Scientist: A tyrosine sits in a loop between two helices of our target, a bacterial HTH cro/C1-type domain-containing protein, offering both an aromatic ring and a hydroxyl. The target sequence is: MQAKDKKQEFIQAFGRVIKKLREESKRSARSISYEINLSKTTLLLAETGKLDPQITTFCKISEAFYIPPDKLLKMVYEELPKDWTIVD

The binder is a nanobody, numbered sequentially along its chain, and starts as: QVQLVESGGGLVQAGGSLRLSCAASGITISYFNMGWYRQAPGKERELVAGITYDGSRKYYADSVKGRFTISRDNAKNTVYLQMNSLKPEDTAVYYCAALKIGRDPRFYWGQGTQVTVSS

The predicted pose of the binder on its target:
């Protein structure tokens, strides 16, 4: 099995988590991105697994939902297979 | 089954105050981040105030900072929004929300309470 794209698996899991949070909050990407001073394009790229966010961008998105960033990171790992690791 | 029931809304003159309450059942709010949202006709629902499960962090929208205070009483399973110095632009339906964190995150929503601020 080819495990060469662990980075892509991680950013896709991150995207699924934050897209679900935004949809459940009933807020548009425009509204959230404006509130946290982030471009709408950046937020949408993150949601679709096309952006590896800087750590500060990760924290901004977490705080848009007033989730502690460590909790958001845990939620991302819960979207990944059991015993998944970033380092092979 | 999770229920969030808002109360305390009504009609008030500009400059006045209201205190909203949200009584929860089917969950123990000490494990949930809680928030108040509002939605005026034709506008997007916006987060007004939030408070973490342990009360260590609070969030306020810029438009309400210094006027609104969120608090929680875990013993009563209730969250509050004290709204002072009310303005006509605060007119909206106010919703209580509870955020389930972890696998399959979701918001639980109340039915809303109308707040109307007359000039």
């Amino acid at each position: 099995m080819q495990a060469k794209d662990k980075k892509q698996e991680f950013i896709q899991a991150f995207g699924r988590v934050i897209k679900k949070l935004r949809e459940e909050s009933k807020r548009s990407a425009r509204s959230i991105s404006y509130e946290i001073n982030l471009s709408k394009t950046t937020l949408l790229l993150a949601e679709t697994g096309k952006l590896d966010p800087q750590i500060t961008t990760f924290c901004k998105i977490s705080e848009a939902f007033y989730i502690p960033p460590d909790k958001l990171l845990k939620m991302v790992y819960e979207e990944l297979p059991k015993d998944w690791t970033i380092v092979d | 089954q999770v229920q969030l029931v808002e109360s305390g809304g009504g009609l008030v003159q500009a400059g006045g105050s209201l205190r909203l309450s949200c009584a929860a059942s089917g969950i123990t709010i000490s494990y949930f981040n809680m928030g108040w949202y509002r939605q005026a006709p034709g506008k997007e629902r916006e987060l007004v105030a939030g408070i973490t499960y342990d009360g260590s962090r609070k969030y306020y929208a810029d438009s309400v900072k210094g006027r609104f205070t969120i608090s929680r009483d875990n013993a009563k399973n209730t969250v509050y929004l004290q709204m002072n110095s009310l303005k006509p632009e605060d007119t909206a339906v106010y919703y209580c929300a509870a955020l389930k964190i972890g696998r399959d995150p979701r918001f639980y929503w109340g039915q809303g309470t109308q707040v109307t601020v007359s000039s």

Colleague: Every structure and binding effect here is a computed estimate that only experiments could confirm. The starting design, our first baseline, has no reliably predicted placement, so its residues have no assigned contacts.

Scientist: What happens with proline 105 to valine, in the binder's CDR3?

Colleague: Computed binding is essentially unchanged, so the baseline stays. Val105 does settle against the target's Lys20 and Leu21, a reasonable setting for a nonpolar group, though perhaps it covers too little surface to matter.

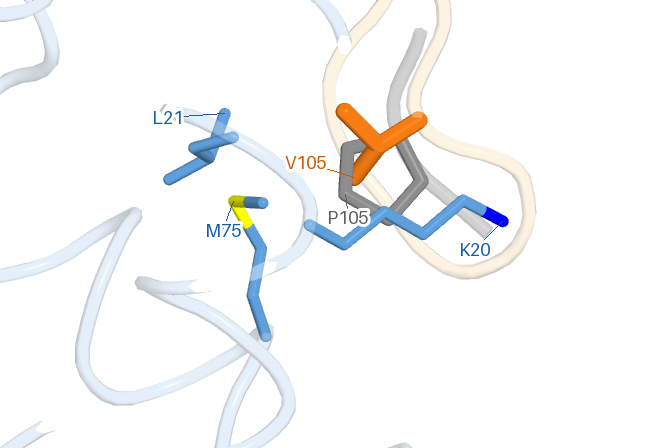
Proline 105 to valine near target Lys20, Leu21 and Met75, with the old side chain gray, the new one orange and target residues blue. Here and below, any dashes link polar atoms that lie close in one sampled model; only those that persist from model to model count as bonds in the text.

Scientist: And arginine 57 to valine in CDR2, together with phenylalanine 107 to arginine in CDR3?

Colleague: The pair is computed to be unfavorable. This variant has no dependable pose either, so neither mutation can be singled out.

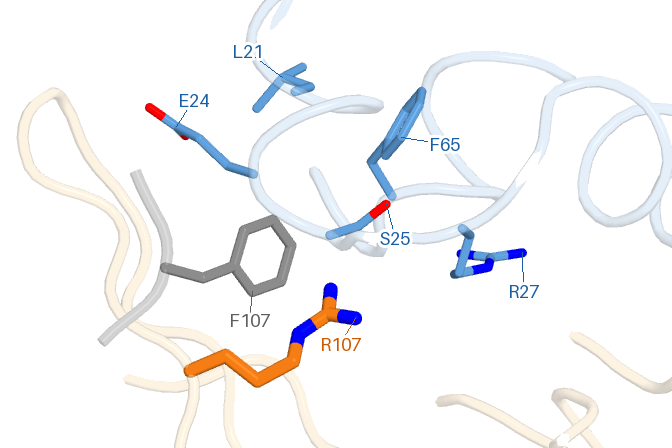
Phenylalanine 107 to arginine, with target Leu21, Glu24, Ser25, Arg27 and Phe65.

Scientist: How about proline 105 to glutamine?

Colleague: Computed binding goes down, and the placement remains uncertain. If this position faces Leu21, as the valine does, a polar amide may be a poor match.

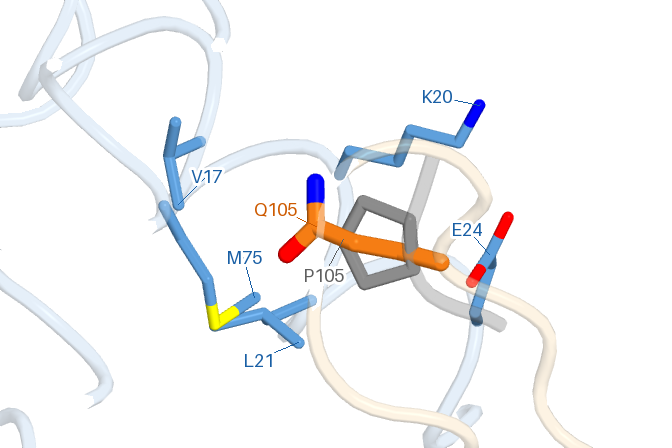
Proline 105 to glutamine, with target Val17, Lys20, Leu21, Glu24 and Met75.

Scientist: What about arginine 106 to lysine with phenylalanine 107 to leucine, both in CDR3?

Colleague: That is computed to be unfavorable. It keeps a positive charge and a hydrophobic group, but there is no trustworthy pose to show why these substitutes fall short.

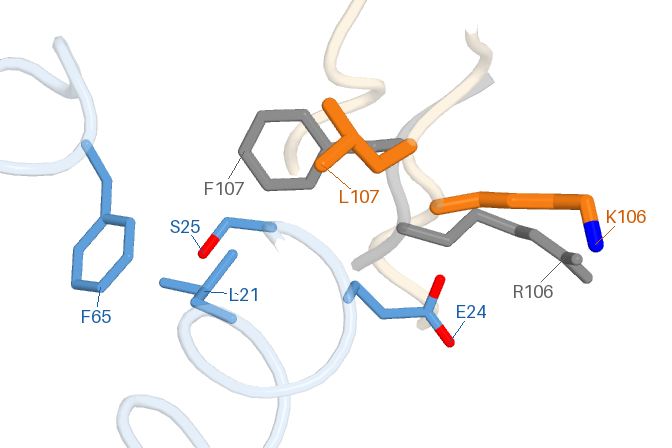
Arginine 106 to lysine and phenylalanine 107 to leucine, with target Leu21, Glu24, Ser25 and Phe65.

Scientist: Suppose CDR3 takes arginine 103 to tyrosine, proline 105 to threonine and phenylalanine 107 to aspartate.

Colleague: Computed binding goes down. The loop loses a positive charge and gains a negative one, but with simultaneous changes and no settled interface, the cause stays open.

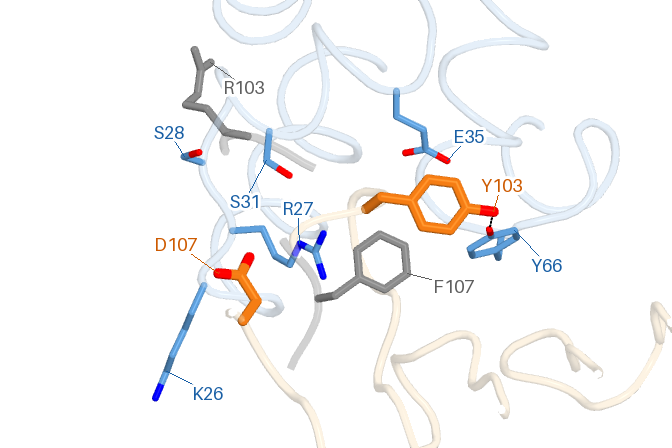
Arginine 103 to tyrosine and phenylalanine 107 to aspartate, with the old binder laid onto the new pose near target Lys26, Arg27, Ser28 and Tyr66.

Scientist: What does proline 105 to aspartate do?

Colleague: It is computed to be unfavorable, again without a reliable placement. As with glutamine, I would tentatively infer that a polar side chain does not suit this position.

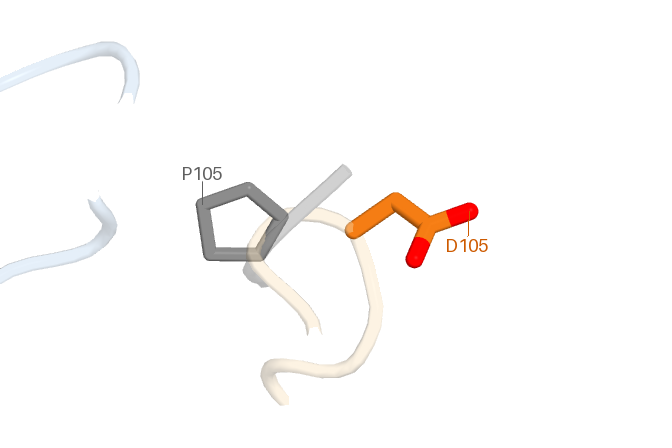
Proline 105 to aspartate, with the old binder laid onto the new pose and no target residue near enough to draw.

Scientist: And phenylalanine 107 to asparagine alone?

Colleague: Computed binding goes down. No contacts explain it, but every variant so far that removes this ring fares worse, hinting that its aromatic surface is useful.

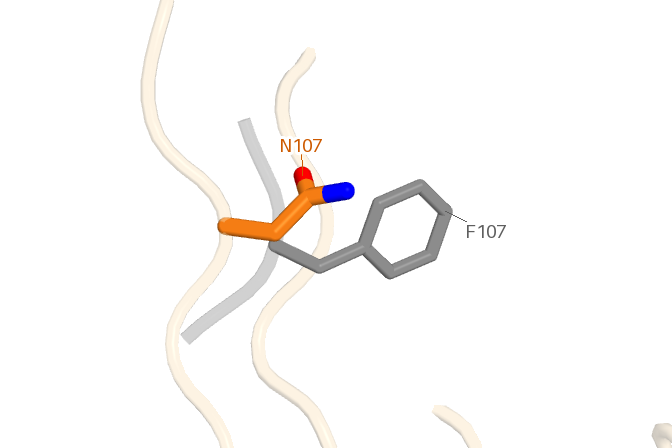
Phenylalanine 107 to asparagine, with the old binder laid onto the new pose and no target residue within drawing range.

Scientist: In CDR1, what about glycine 35 to arginine?

Colleague: This mutation is computed to be unfavorable. A long, charged side chain may be hard to accommodate where there was none, though the pose is too uncertain to tell.

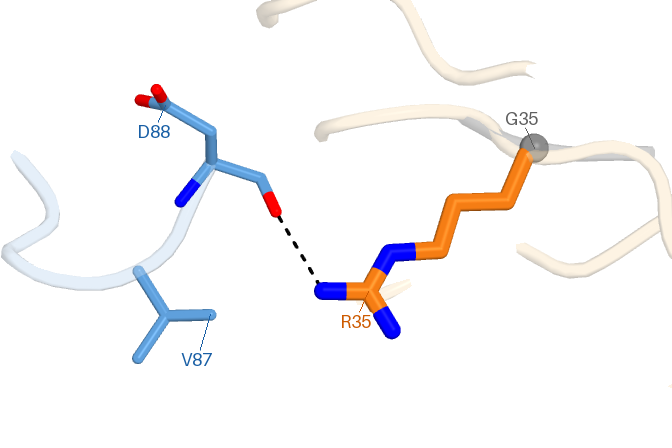
Glycine 35 to arginine, with the old binder laid onto the new pose near target Val87 and Asp88.

Scientist: And tyrosine 59 to arginine, in CDR2?

Colleague: Computed binding holds about level, and the placement is still unresolved. None of the mutations so far is carried forward.

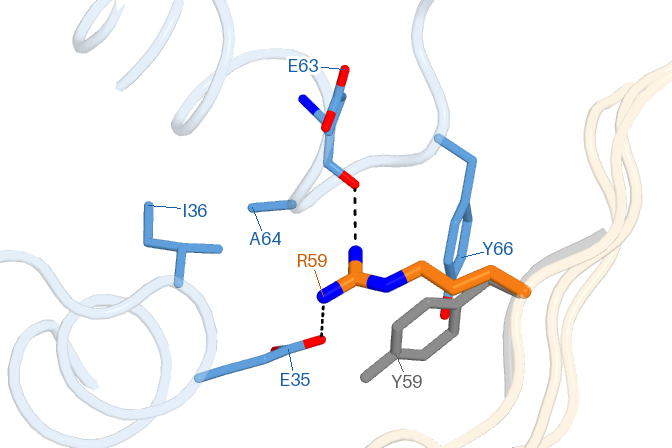
Tyrosine 59 to arginine, with target Glu35, Ile36, Glu63, Ala64 and Tyr66.

Scientist: What about arginine 103 to lysine together with proline 105 to tryptophan?

Colleague: Computed binding goes up, and this variant becomes the baseline. The binder's Lys103 rests against the target's Glu78, while Trp105 lies across Val17, Lys20, Leu21 and Met75. Those nonpolar side chains and the hydrocarbon stem of Lys20 plausibly suit a broad indole ring, which reaches more of the patch than valine does. Still, the mutations arrive together, so neither gets sole credit.

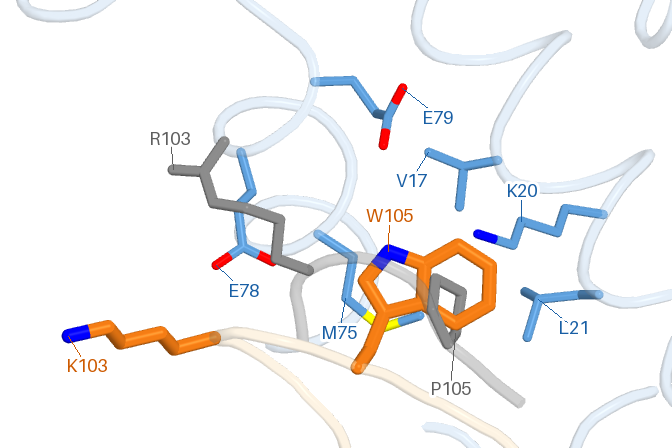
Arginine 103 to lysine and proline 105 to tryptophan, with target Val17, Lys20, Leu21, Met75 and Glu78.

Scientist: From there, take glycine 35 to histidine, tyrosine 59 to tryptophan and, in CDR3, isoleucine 101 to glutamate. What do the old residues touch?

Colleague: Gly35 has no consistent partner, Tyr59 leans on the target's Tyr66, and Ile101 meets its Ile67. The combination is computed to be unfavorable, and the pose becomes unreliable. Disturbing that packing could be responsible, but so could the histidine.

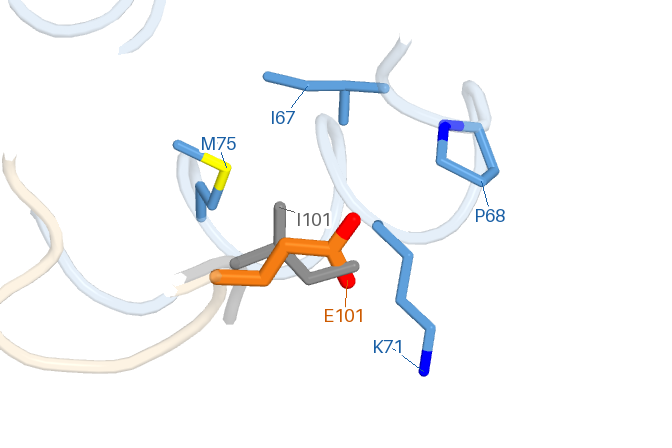
Isoleucine 101 to glutamate, with target Ile67, Pro68, Lys71 and Met75.

Scientist: Then what about glycine 35 to histidine by itself, where the glycine makes no lasting contact?

Colleague: Computed binding goes down, and the placement again becomes uncertain. Perhaps the ring does not fit the way this baseline sits on the target.

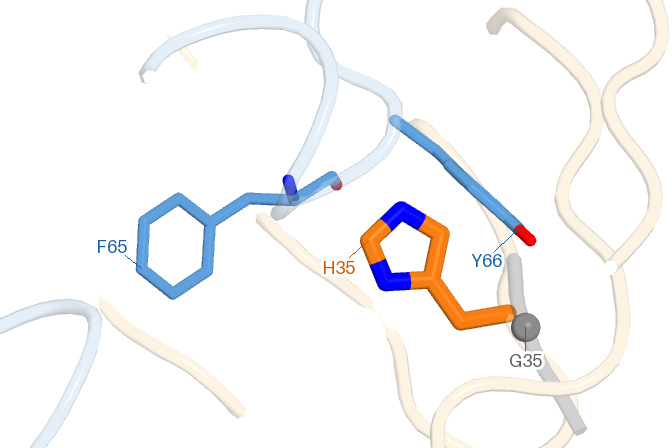
Glycine 35 to histidine, with target Phe65 and Tyr66.

Scientist: And its CDR1 neighbor, methionine 34 to leucine?

Colleague: Met34 has no regular contact with the target. The mutation is computed to be neutral and is not kept. Leu34 also stays off the interface, which probably explains why this conservative swap matters so little.

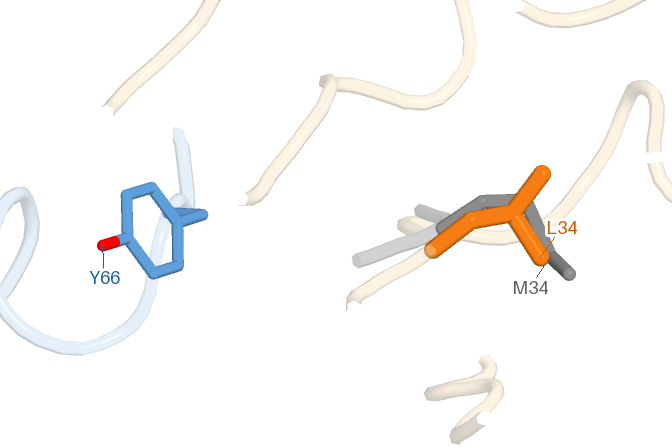
Methionine 34 to leucine, with target Tyr66.

Scientist: What if glycine 35 to histidine comes with lysine 103 to arginine?

Colleague: Gly35 has no steady partner, and Lys103 lies against the target's Glu78. The pair is computed to be unfavorable, with no credible pose. Restoring the arginine does not make up for the histidine here.

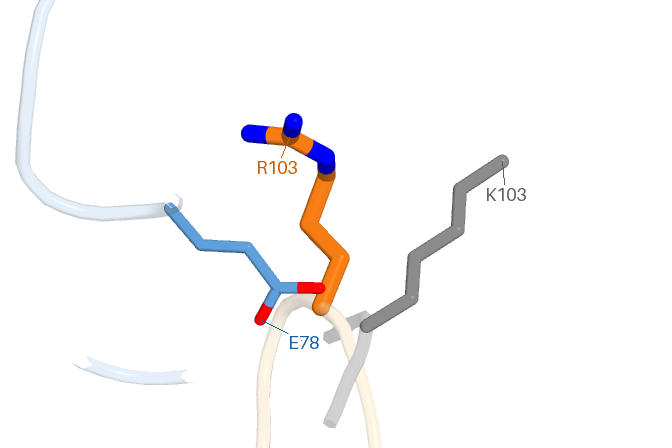
Lysine 103 to arginine, with target Glu78.

Scientist: And glycine 35 to histidine, isoleucine 101 to glutamate and lysine 103 to arginine together?

Colleague: In the baseline, Gly35 is unengaged, Ile101 touches the target's Ile67, and Lys103 touches Glu78. Computed binding goes up, and all three mutations enter the baseline.

The pose shifts. His35 hydrogen-bonds to the backbone of the target's Phe65 and packs against Tyr66. Glu101 forms a salt bridge with Lys71, and Arg103 lies along Glu78, hydrogen-bonding to its backbone and that of Leu80. In the framework, Leu47 meets Phe65, while Tyr60 and Ala61 make backbone hydrogen bonds to Tyr66. In exchange, the binder's Asn33 and Asp104 lose hydrogen bonds to Tyr66 and Glu78 respectively, and Leu99 leaves Leu21.

Only Glu101 separates this variant from the previous one, so its pairing with Lys71 may stabilize an arrangement in which histidine fits. Context matters, since the same glutamate and histidine fare poorly alongside Trp59 and Lys103.

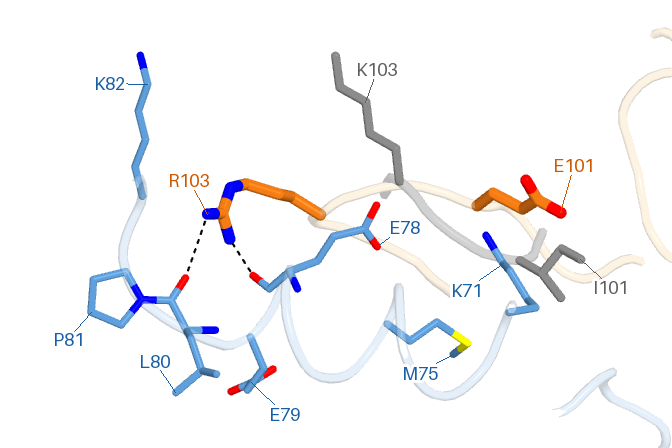
Isoleucine 101 to glutamate and lysine 103 to arginine, with target Lys71, Met75, Glu78 and Leu80.

Scientist: What about tyrosine 53 to aspartate, in CDR2?

Colleague: Tyr53 has no persistent contact with the target. The mutation is computed to be favorable and joins the baseline. Asp53 only grazes the target's Lys71, and the binder's Phe107 loses its packing against Glu24. Those contacts hardly explain the gain, though attraction between opposite charges can act without close packing.

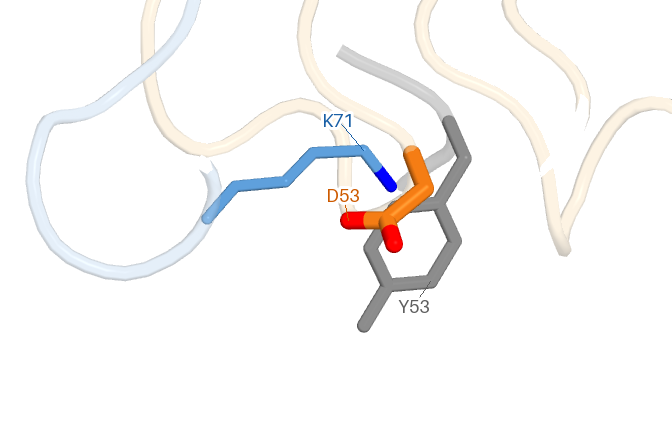
Tyrosine 53 to aspartate, with target Lys71.

Scientist: What happens with histidine 35 to glycine plus threonine 52 to serine, in CDR2?

Colleague: His35 now hydrogen-bonds to the backbone of the target's Phe65 and Tyr66 and presses against Tyr66, while Thr52 rests on Pro68. Computed binding goes down sharply, so the baseline stands.

Ser52 still reaches Pro68, but Gly35 merely brushes Tyr66 and has no side chain to make those bonds. The binder's Asn33 and Tyr37 pick up contact with Tyr66, and Tyr37 with Arg27, while Leu47 loses Phe65 and Asn33 loses Lys71. Losing the histidine seems the likelier cause, although the serine's effect is not isolated.

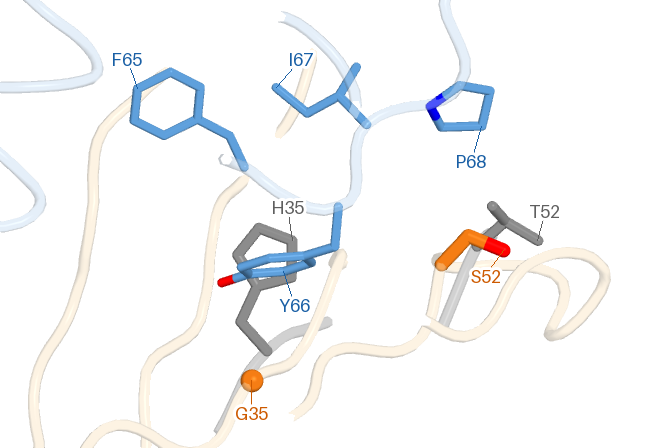
Histidine 35 to glycine and threonine 52 to serine, with target Phe65, Tyr66, Ile67 and Pro68.

Scientist: And leucine 99 to valine, in CDR3?

Colleague: Leu99 sits against the target's Ile67, Lys71 and Met75. With valine, computed binding goes up, and the mutation is kept. Val99 has only glancing contact with Ile67 and Met75, but the binder's Tyr37 gains packing against Arg27, and Tyr59 against Glu63. Glu101 trades a salt bridge with Lys74 for packing against it, Asn33 leaves Lys71, and Arg103 loses its bond to Leu80. The shorter side chain may let the surrounding surfaces settle together better.

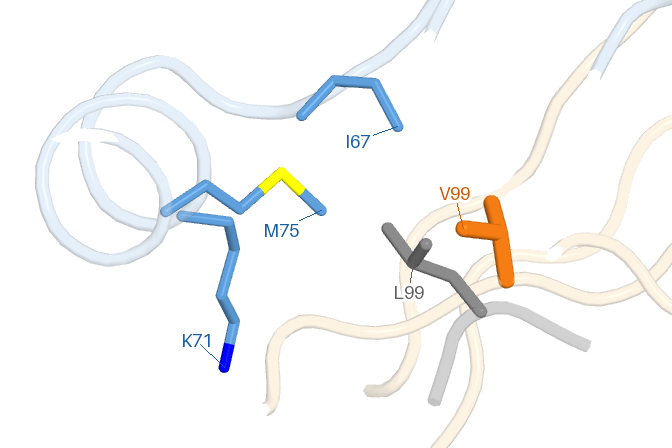
Leucine 99 to valine, with target Ile67, Lys71 and Met75.

Scientist: Which design comes out best overall?

Colleague: That last variant, which has a confidently modeled interface and far better computed binding than the start. It carries His35, Asp53, Val99, Glu101 and Trp105, with the original Arg103 restored: QVQLVESGGGLVQAGGSLRLSCAASGITISYFNMHWYRQAPGKERELVAGITDDGSRKYYADSVKGRFTISRDNAKNTVYLQMNSLKPEDTAVYYCAAVKEGRDWRFYWGQGTQVTVSS

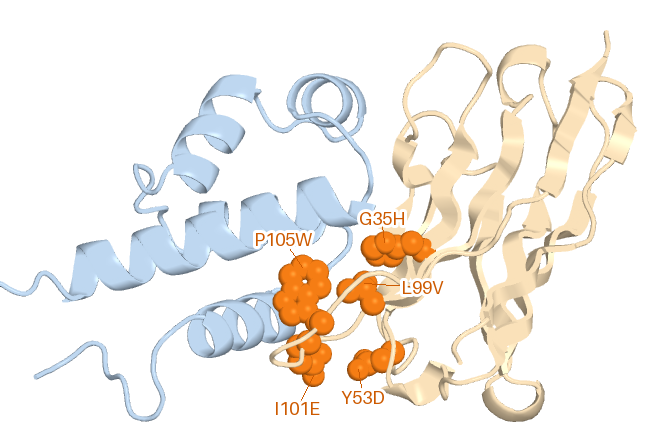
The final complex, with the target pale blue, the binder pale orange and side chains that differ from the start as orange spheres.

Scientist: So what does this target want from a binder?

Colleague: The predictions favor surrounding the target's loop at Tyr66. His35 supplies packing and a hydrogen bond to its backbone, Leu47 and Tyr59 add bulky neighbors, and the backbone at binder positions 60 and 61 bonds to it. They also favor a large aromatic at 105, over the target's Leu21 and Met75, and keeping Phe107 against Leu21, Glu24 and Ser25.

Around that packing, they favor complementary charges. In the final model, Asp53 and Glu101 both form salt bridges with the target's Lys71, Arg57 pairs with Glu63 and Asp70, and Arg103 lies along Glu78. At 99, valine is preferred to the longer leucine.

The predictions argue against glutamine or aspartate at 105, replacing the ring at 107, and arginine at 35, at least in the starting design. They also discourage treating His35 as an independent gain, because it appears in a favorable variant only when Glu101 and Arg103 accompany it.